Biochemist: The target is a bacterial HTH tetR-type domain-containing protein.

Target sequence: MSKKEELMKFALELFAKEGYDNVGVQKIVDSAGVKKPTLYHYFRSKEGLINAILTEKFLPFLDELAKISDYKGDIVLTLEKIMFCYFKFAKENSDFYRLILNHAYSPEKSQTYKSTMEYHTKQHMLIEKMFLEAEKQHGNMRGRSRMYTFSFMGMINSGISYYFYTKDEKDISEESARQLCRQFMYGIFS

Starting binder: MDEILKLAEKIKTPAGSVLVYSPYGRELFLKFVKENGYEEEALKDPKSQVKVFFKFFKSLLNSS

The two are predicted to dock like this:
Amino acid sequence: MSKKEELMKFALELFAKEGYDNVGVQKIVDSAGVKKPTLYHYFRSKEGLINAILTEKFLPFLDELAKISDYKGDIVLTLEKIMFCYFKFAKENSDFYRLILNHAYSPEKSQTYKSTMEYHTKQHMLIEKMFLEAEKQHGNMRGRSRMYTFSFMGMINSGISYYFYTKDEKDISEESARQLCRQFMYGIFS
Amino acid sequence: MDEILKLAEKIKTPAGSVLVYSPYGRELFLKFVKENGYEEEALKDPKSQVKVFFKFFKSLLNSS
């Protein structure tokens, strides 16, 4: 693991545990066994560091989400793939996902807040595109794609929040994702 | 029931997103609240509403 990667790892752990505003650069560099000039060399600032973490986590995830959300005619399968993709991401990146859900790093006017919203928007665009394609074959969905996108994202993040609350692996499983998708689909076709 | 929805709209939470944007999910939640006597708890404050929503969420996972 490089010094850059170690800095990002320890910074993320500290941000998630203590809150972004409560973690100083000195504590981050101490945890990584380096000096402040090393951190500033890689990231320019604490804000540059959190933005690098956001990029590192979201870019590969968005690439995967784009592939699995590409609608191929089976809405049930597509929703299950999307929800489990999120579940796997949140399980593998629990500190990151807690940080995102809690908004601990984002005063509304900060660059970190703006960068987070850009990634949030990209996620919604991909999922809404999937619903727009699906409505071409499911007339009862017409005109509702934005509503479905918001409610489906709400169910995903409620499921992840619930898992963080219970800490039970059954609550972040492929089976739990299928169960939640059934409940969502029942709402669409009722 | 309107008061539960008003509280959900004020709170930017994943639970609120479901209740505001999913009419049928909202109906299921409100039925769950009524059938289990959670009306007062669901109206009390944001934390209490989220906890009632988690109870509802648990019931969804156990219904398969």

Structural biologist: The structures and the effects on binding are all computed, and none has been tested by experiment.

Biochemist: Take Leu7Asn + Gly25Leu. Neither Leu7, in the binder's first helix, nor Gly25, in its third, has steady target contact. Is binding increased, decreased or unchanged?

Structural biologist: Greatly increased, by prediction, so both swaps carry forward. Asn7 stays off the interface, while Leu25 packs against target Met155 and Gln183, and binder Phe57 also reaches Met155. Leucine plausibly adds hydrophobic surface and steadies the helix, though its effect isn't isolated.

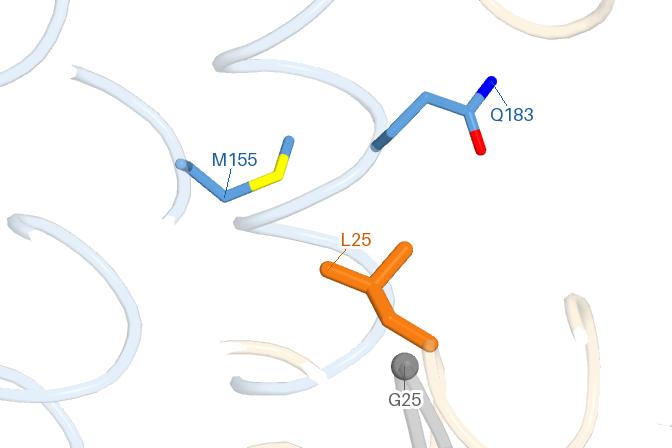
Gly25Leu beside target Met155 and Gln183, with the old residue gray, the new one orange and the target's residues blue. Only one of the repeated predictions is pictured each time, with dashes for its possible hydrogen bonds; the discussion ignores those that don't recur across predictions.

Biochemist: In Lys10Ala + Ser22Asn, the binder's Lys10 is off the interface and its loop residue Ser22 grazes target Ser151. Would this mutant beat the best design so far?

Structural biologist: Probably not; it's predicted to fall short. Ala10 touches nothing on the target, and Asn22 only brushes target Ser151, Phe184 and Gly187. The contacts don't explain the drop.

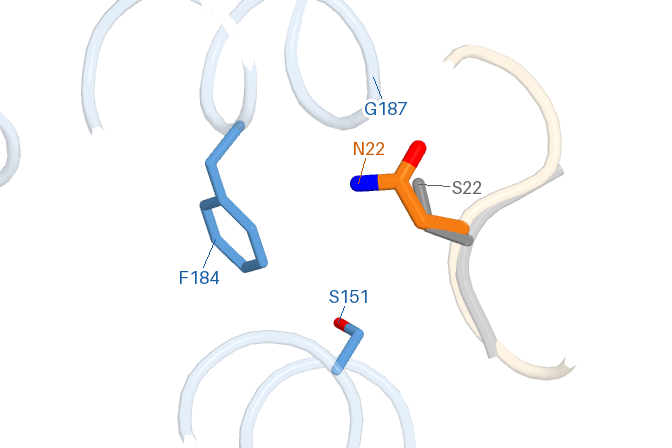
Ser22Asn near target Ser151, Phe184 and Gly187.

Biochemist: Does Val18Leu + Val33Leu + Gln49Phe improve or worsen binding? Of these, only Val18, in the binder's second helix, touches the target, at Gly154 and Met155.

Structural biologist: It improves predicted binding, and all three swaps are kept. Leu18 also reaches target Ser151, so its extra length may fill the space better; the other two make no contact. Binder Phe53 now meets target Ser158, and binder Leu60 and Ser63 form backbone hydrogen bonds with target Gln179. However, binder Ala15 loses its bond to Ser158, and Leu25 eases off target Met155.

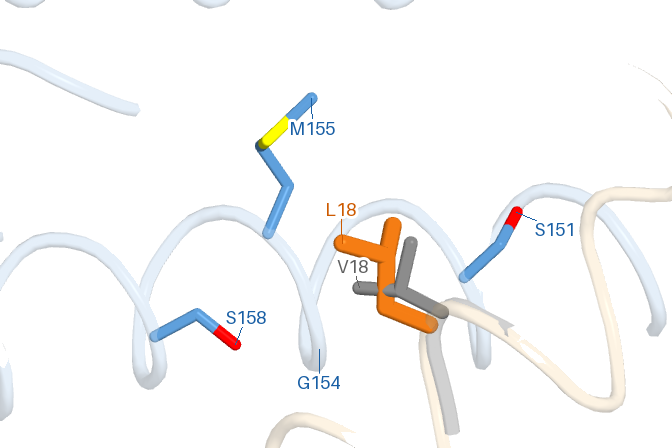
Val18Leu with target Ser151, Gly154, Met155 and Ser158.

Biochemist: Is Glu3Asp + Ser22Asn + Glu27Arg a help, a hindrance or neither? Both binder glutamates are off the interface, and Ser22 skims target Ser151.

Structural biologist: Neither, really, in the predictions, so it isn't adopted. Asn22 makes the same faint contacts as before. Asp3 and Arg27 find no target partner, which may be why even reversing a charge makes no apparent difference.

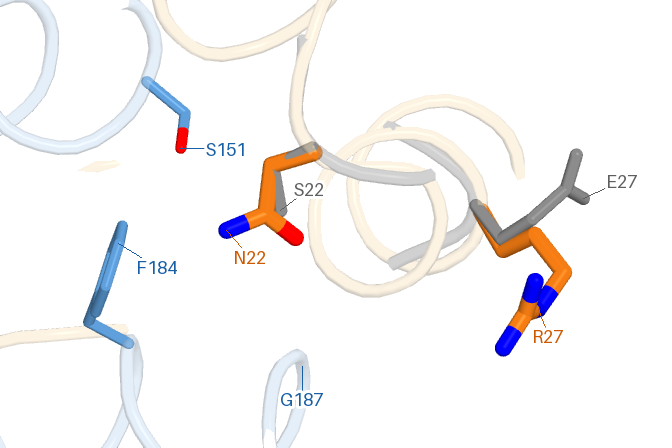
Ser22Asn and Glu27Arg, with target Ser151, Phe184 and Gly187.

Biochemist: Rate Phe54Met + Leu60Arg, in the binder's fifth helix. Phe54 rests on target Ser161, Tyr162 and Tyr165; Leu60 lies against target Gln183 and bonds through its backbone to Gln179.

Structural biologist: Very harmful, most likely. The models can't place this mutant reliably, so there are no new contacts to read. Removing a ring from the tyrosines could be responsible, as could putting a charge where leucine packs.

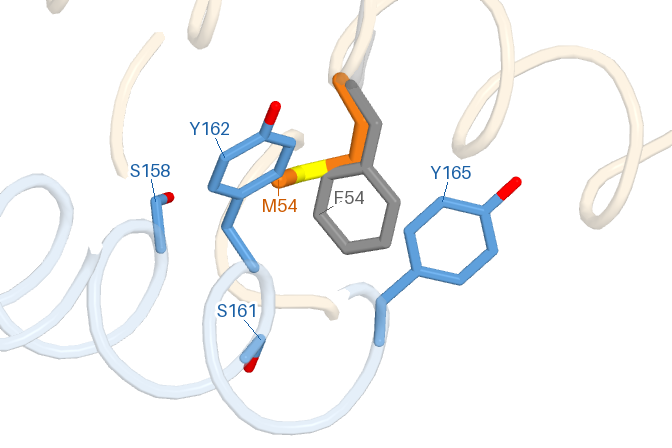
Phe54Met laid onto the earlier design's pose, with target Ser158, Ser161, Tyr162 and Tyr165.

Biochemist: Is Leu18Phe + Ser63Tyr favourable or unfavourable? Binder Leu18 covers target Ser151, Gly154 and Met155, and Ser63, in the binder's tail, has a backbone bond to target Gln179.

Structural biologist: Strongly unfavourable, as modelled. Phe18 loses target Ser151, and Tyr63 only grazes Gln179. Binder Phe57 also leaves target Met155, and Leu60 loses its Gln179 bond. The rings may be too bulky for a close fit.

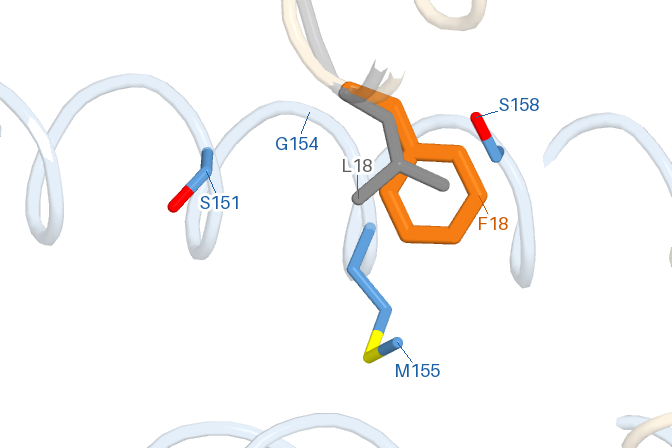
Leu18Phe with target Ser151, Gly154, Met155 and Ser158.

Biochemist: How would you classify Ala15Ser + Phe54Leu? Binder Ala15 just brushes target Ser158, while Phe54 sits on target Ser161, Tyr162 and Tyr165.

Structural biologist: Predicted binding is sharply decreased. Ser15 changes little, and Leu54 keeps the tyrosines but misses Ser161. Binder Leu25 regains target Met155, but Leu18 loses target Ser151, and Leu60 and Ser63 lose their Gln179 bonds. As with methionine, I suspect position 54 misses its broad ring, though neither swap comes alone.

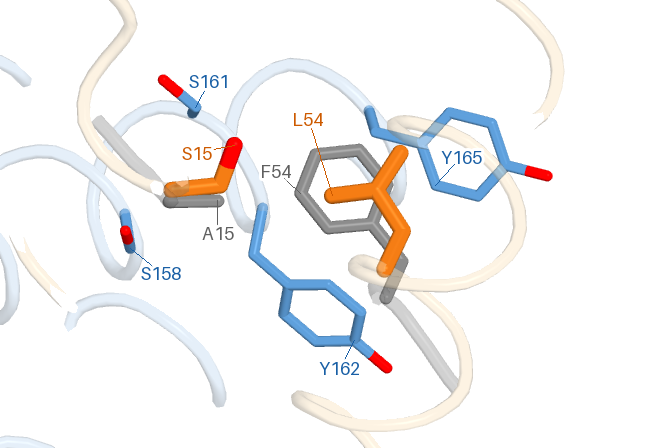
Phe54Leu and Ala15Ser with target Ser158, Ser161, Tyr162 and Tyr165.

Biochemist: If Ile4Phe + Ser22Asn + Asn62Lys were built, would it outdo the best design so far? Binder Ile4 and Asn62 have no steady target contact, and Ser22 grazes target Ser151.

Structural biologist: Probably not; I'd expect weaker binding. Phe4 and Lys62 stay clear of the target, and Asn22 remains marginal. Binder Leu60 and Ser63 lose their bonds to target Gln179, so the neighbouring Lys62 may disturb the tail.

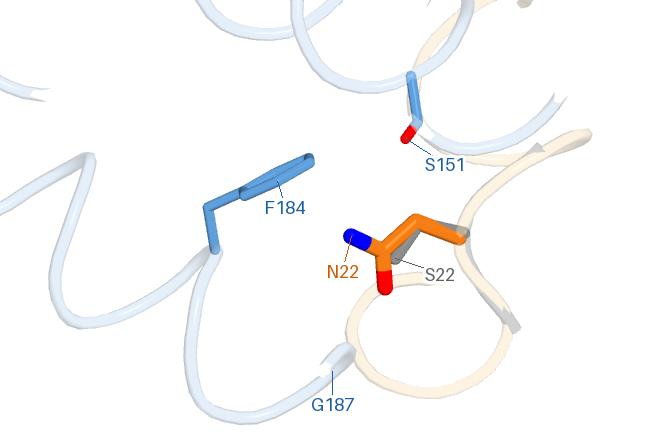
Ser22Asn beside target Ser151, Phe184 and Gly187.

Biochemist: Binder Ala15 skims target Ser158, and Phe57 spans target Met155, Ser158, Gly159, Tyr162 and Leu180. Can you tell me whether Ala15Gln + Phe57Val improves or worsens binding?

Structural biologist: It worsens it in the models. Gln15 still only skims Ser158, and Val57 keeps just Tyr162. Binder Leu25 and Leu60 settle against target Met155, but that apparently can't make up for the space the ring leaves empty.

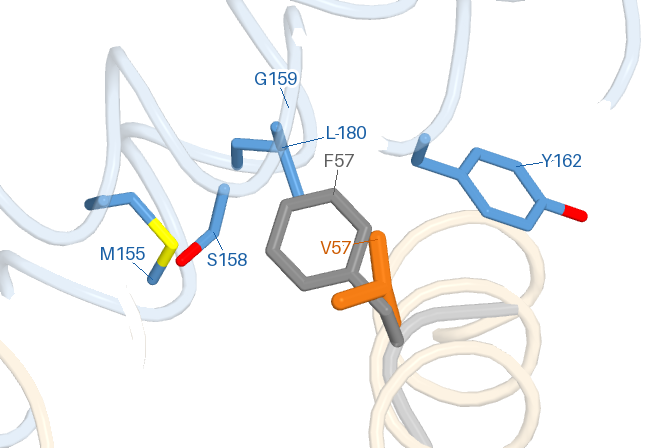
Phe57Val with target Met155, Ser158, Gly159, Tyr162 and Leu180.

Biochemist: What's your verdict on Glu3Asp + Ser22Asn + Ser48Ala? Of the original binder residues, only Ser22 meets the target, faintly, at Ser151.

Structural biologist: Neither a help nor a hindrance to predicted binding, so it's left behind. Asp3 and Ala48 make no contact, and Asn22 makes its usual light ones. Binder Ala15 recovers its backbone bond to target Ser158, with no evident benefit.

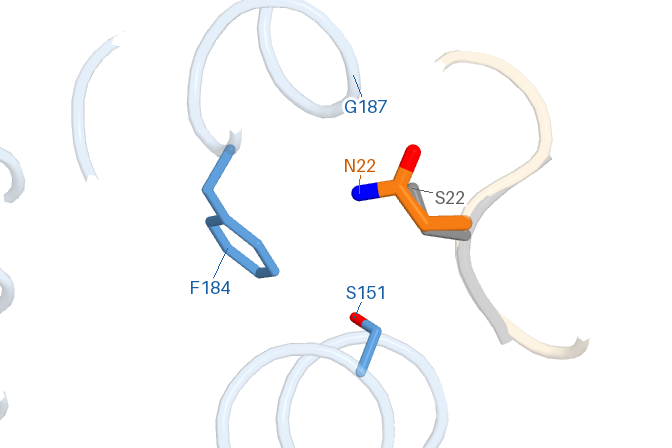
Ser22Asn alongside target Ser151, Phe184 and Gly187.

Biochemist: How do you rate Pro14Phe + Leu28Val? Pro14, in the binder's second helix, nestles against target Tyr105, Asn157 and Ser158. Leu28, in the third, brushes target Gln183.

Structural biologist: Harmful, the predictions suggest. Phe14 keeps Asn157 and Ser158, reaches target Ser161, and trades packing on Tyr105 for a backbone bond. Val28 loses touch with the target, and binder Leu18 slips off target Ser151. Compact, rigid proline may seat the helix better.

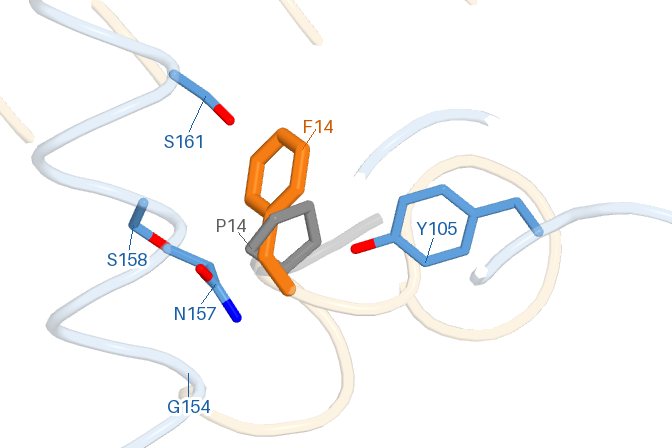
Pro14Phe with target Tyr105, Gly154, Asn157, Ser158 and Ser161.

Biochemist: Would you call Leu18Gln + Phe57Tyr favourable or unfavourable? Binder Leu18 lies over target Ser151, Gly154 and Met155, and Phe57 over target Met155, Ser158, Gly159, Tyr162 and Leu180.

Structural biologist: Predicted to be very unfavourable, with no dependable bound arrangement. Both swaps bring polar groups to a largely nonpolar patch, where burying them without hydrogen-bond partners would be costly. Either could be to blame.

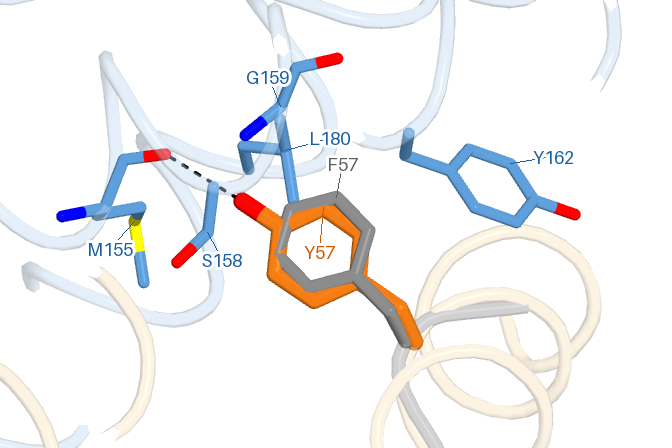
Phe57Tyr with target Met155, Ser158, Gly159, Tyr162 and Leu180.

Biochemist: Binder Ser22 grazes target Ser151, and Leu28 grazes target Gln183. With Ser22Asn + Leu28Arg, is binding increased, decreased or unchanged?

Structural biologist: Increased, as computed, and both swaps carry forward. Arg28 hydrogen-bonds to Gln183, and binder Ser64 gains a backbone bond to target Tyr186. Asn22 stays peripheral and accompanies no gain in earlier mutants, so the likelier contributor is arginine, a long donor able to reach the glutamine's amide.

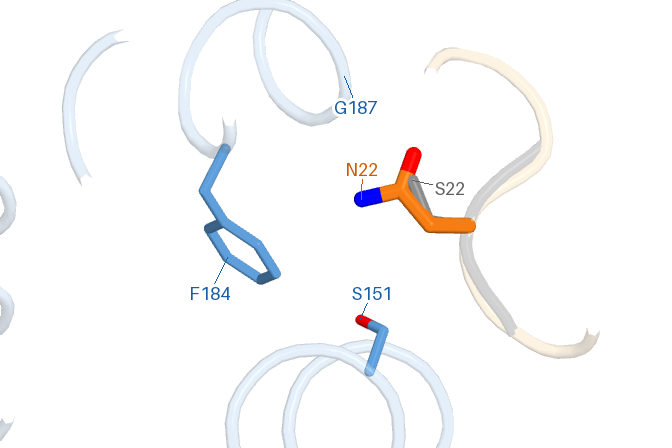
Ser22Asn with target Ser151, Phe184 and Gly187.

Biochemist: Would Lys12Trp + Leu18Met + Ser63Gln beat the best design so far? Binder Lys12, in a loop, leans on target Tyr105; Leu18 covers target Ser151, Gly154 and Met155; Ser63 bonds to target Gln179.

Structural biologist: Probably not; it falls short in the predictions. Trp12 moves to target Ser161, leaving Tyr105 to binder Thr13. Met18 keeps Gly154 and Met155, with a backbone bond to Ser151 replacing the packing there. Binder Leu25 gains target Met155 as Phe57 loses it. Gln63 comes away, and binder Leu60 and Ser64 lose their backbone bonds, so a loosened tail may contribute.

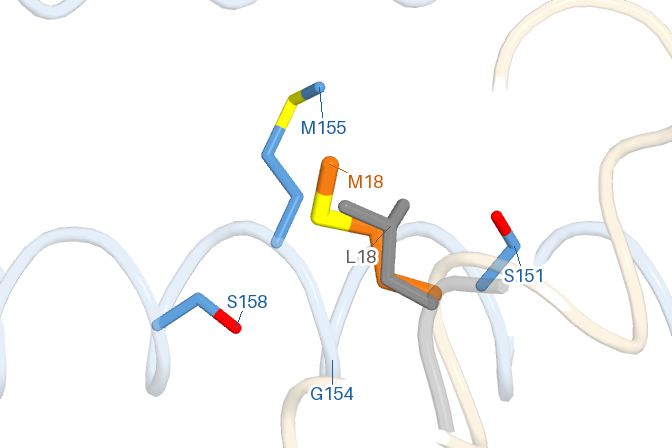
Leu18Met with target Ser151, Gly154, Met155 and Ser158.

Biochemist: Does Leu25Met + Leu61Ile improve or worsen binding? Binder Leu25 now only brushes target Met155 and Gln183, while Leu61, in the fifth helix, fits against target Tyr162, Ser176 and Leu180.

Structural biologist: It worsens modelled binding. Met25 packs more firmly on both its partners, but Ile61 loses Ser176. Isoleucine branches nearer the backbone, which may suit both this site and the helix less well.

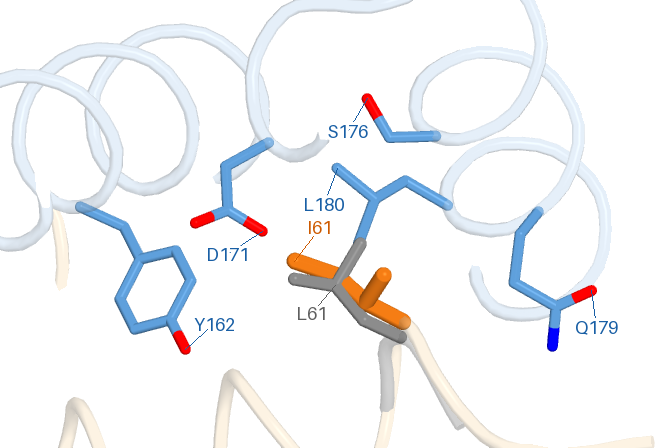
Leu61Ile with target Tyr162, Asp171, Ser176, Gln179 and Leu180.

Biochemist: And your verdict on Pro14Tyr + Tyr21Val? Binder Pro14 meets target Tyr105, Asn157 and Ser158, and Tyr21, on the same helix, lies along target Met147, Phe150 and Ser151.

Structural biologist: A predicted hindrance. Tyr14 trades Tyr105 for target Ser161, and Val21 loses Phe150. Binder Ser64 gains a backbone bond to target Arg182, but Leu18 loses target Ser151 and Leu60 loses target Gln183. A ring at 14 again seems to unseat the helix, and valine is probably too short at 21.

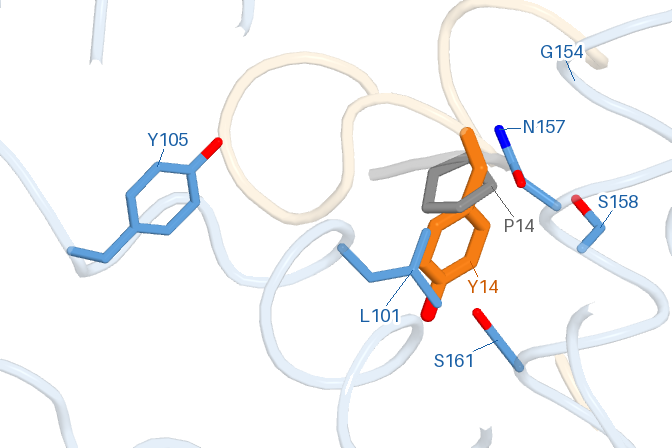
Pro14Tyr with target Leu101, Tyr105, Gly154, Asn157, Ser158 and Ser161.

Biochemist: Which design comes out best overall?

Structural biologist: The one with Leu7Asn + Val18Leu + Ser22Asn + Gly25Leu + Leu28Arg + Val33Leu + Gln49Phe. It's predicted to bind far better than the start, with a confidently modelled interface.

Final binder: MDEILKNAEKIKTPAGSLLVYNPYLRERFLKFLKENGYEEEALKDPKSFVKVFFKFFKSLLNSS

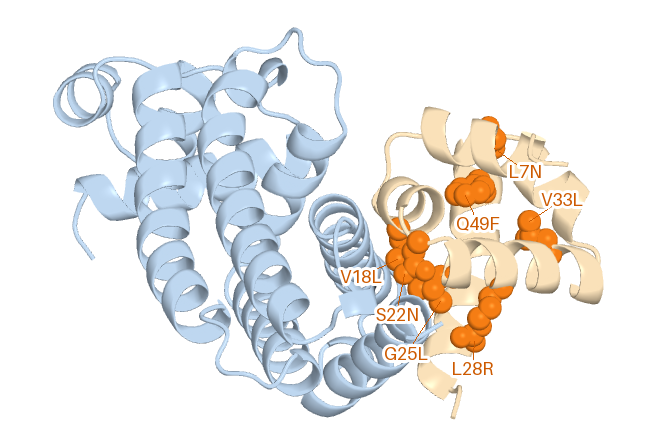
The final complex, with the target pale blue, the binder pale orange and the side chains that differ from the start as orange spheres.

Biochemist: So what does this target want from a binder?

Structural biologist: The predictions favour closely fitted hydrophobic side chains, edged with hydrogen bonds, though every mutant combines swaps, so individual preferences are inferred. On the binder's fifth helix, they favour Phe54 against target Tyr162 and Tyr165, Phe57 between target Met155 and Leu180, and Leu61 reaching target Ser176. On the second, they favour compact Pro14 by target Tyr105, medium-sized Leu18 over target Gly154 and Met155, and aromatic Tyr21 against target Phe150.

On the third helix, binder Tyr24 rests on target Tyr186 and Gly187, leucine seems preferable to glycine at 25, and Arg28 supplies a donor for target Gln183. Binder Leu60, Ser63 and Ser64 add backbone bonds to target Gln179 and Tyr186. The models argue against shrinking the aromatics at 21, 54 and 57, putting large rings at 14 or 18, adding polar groups at 18 or 57, and crowding the tail with bigger side chains.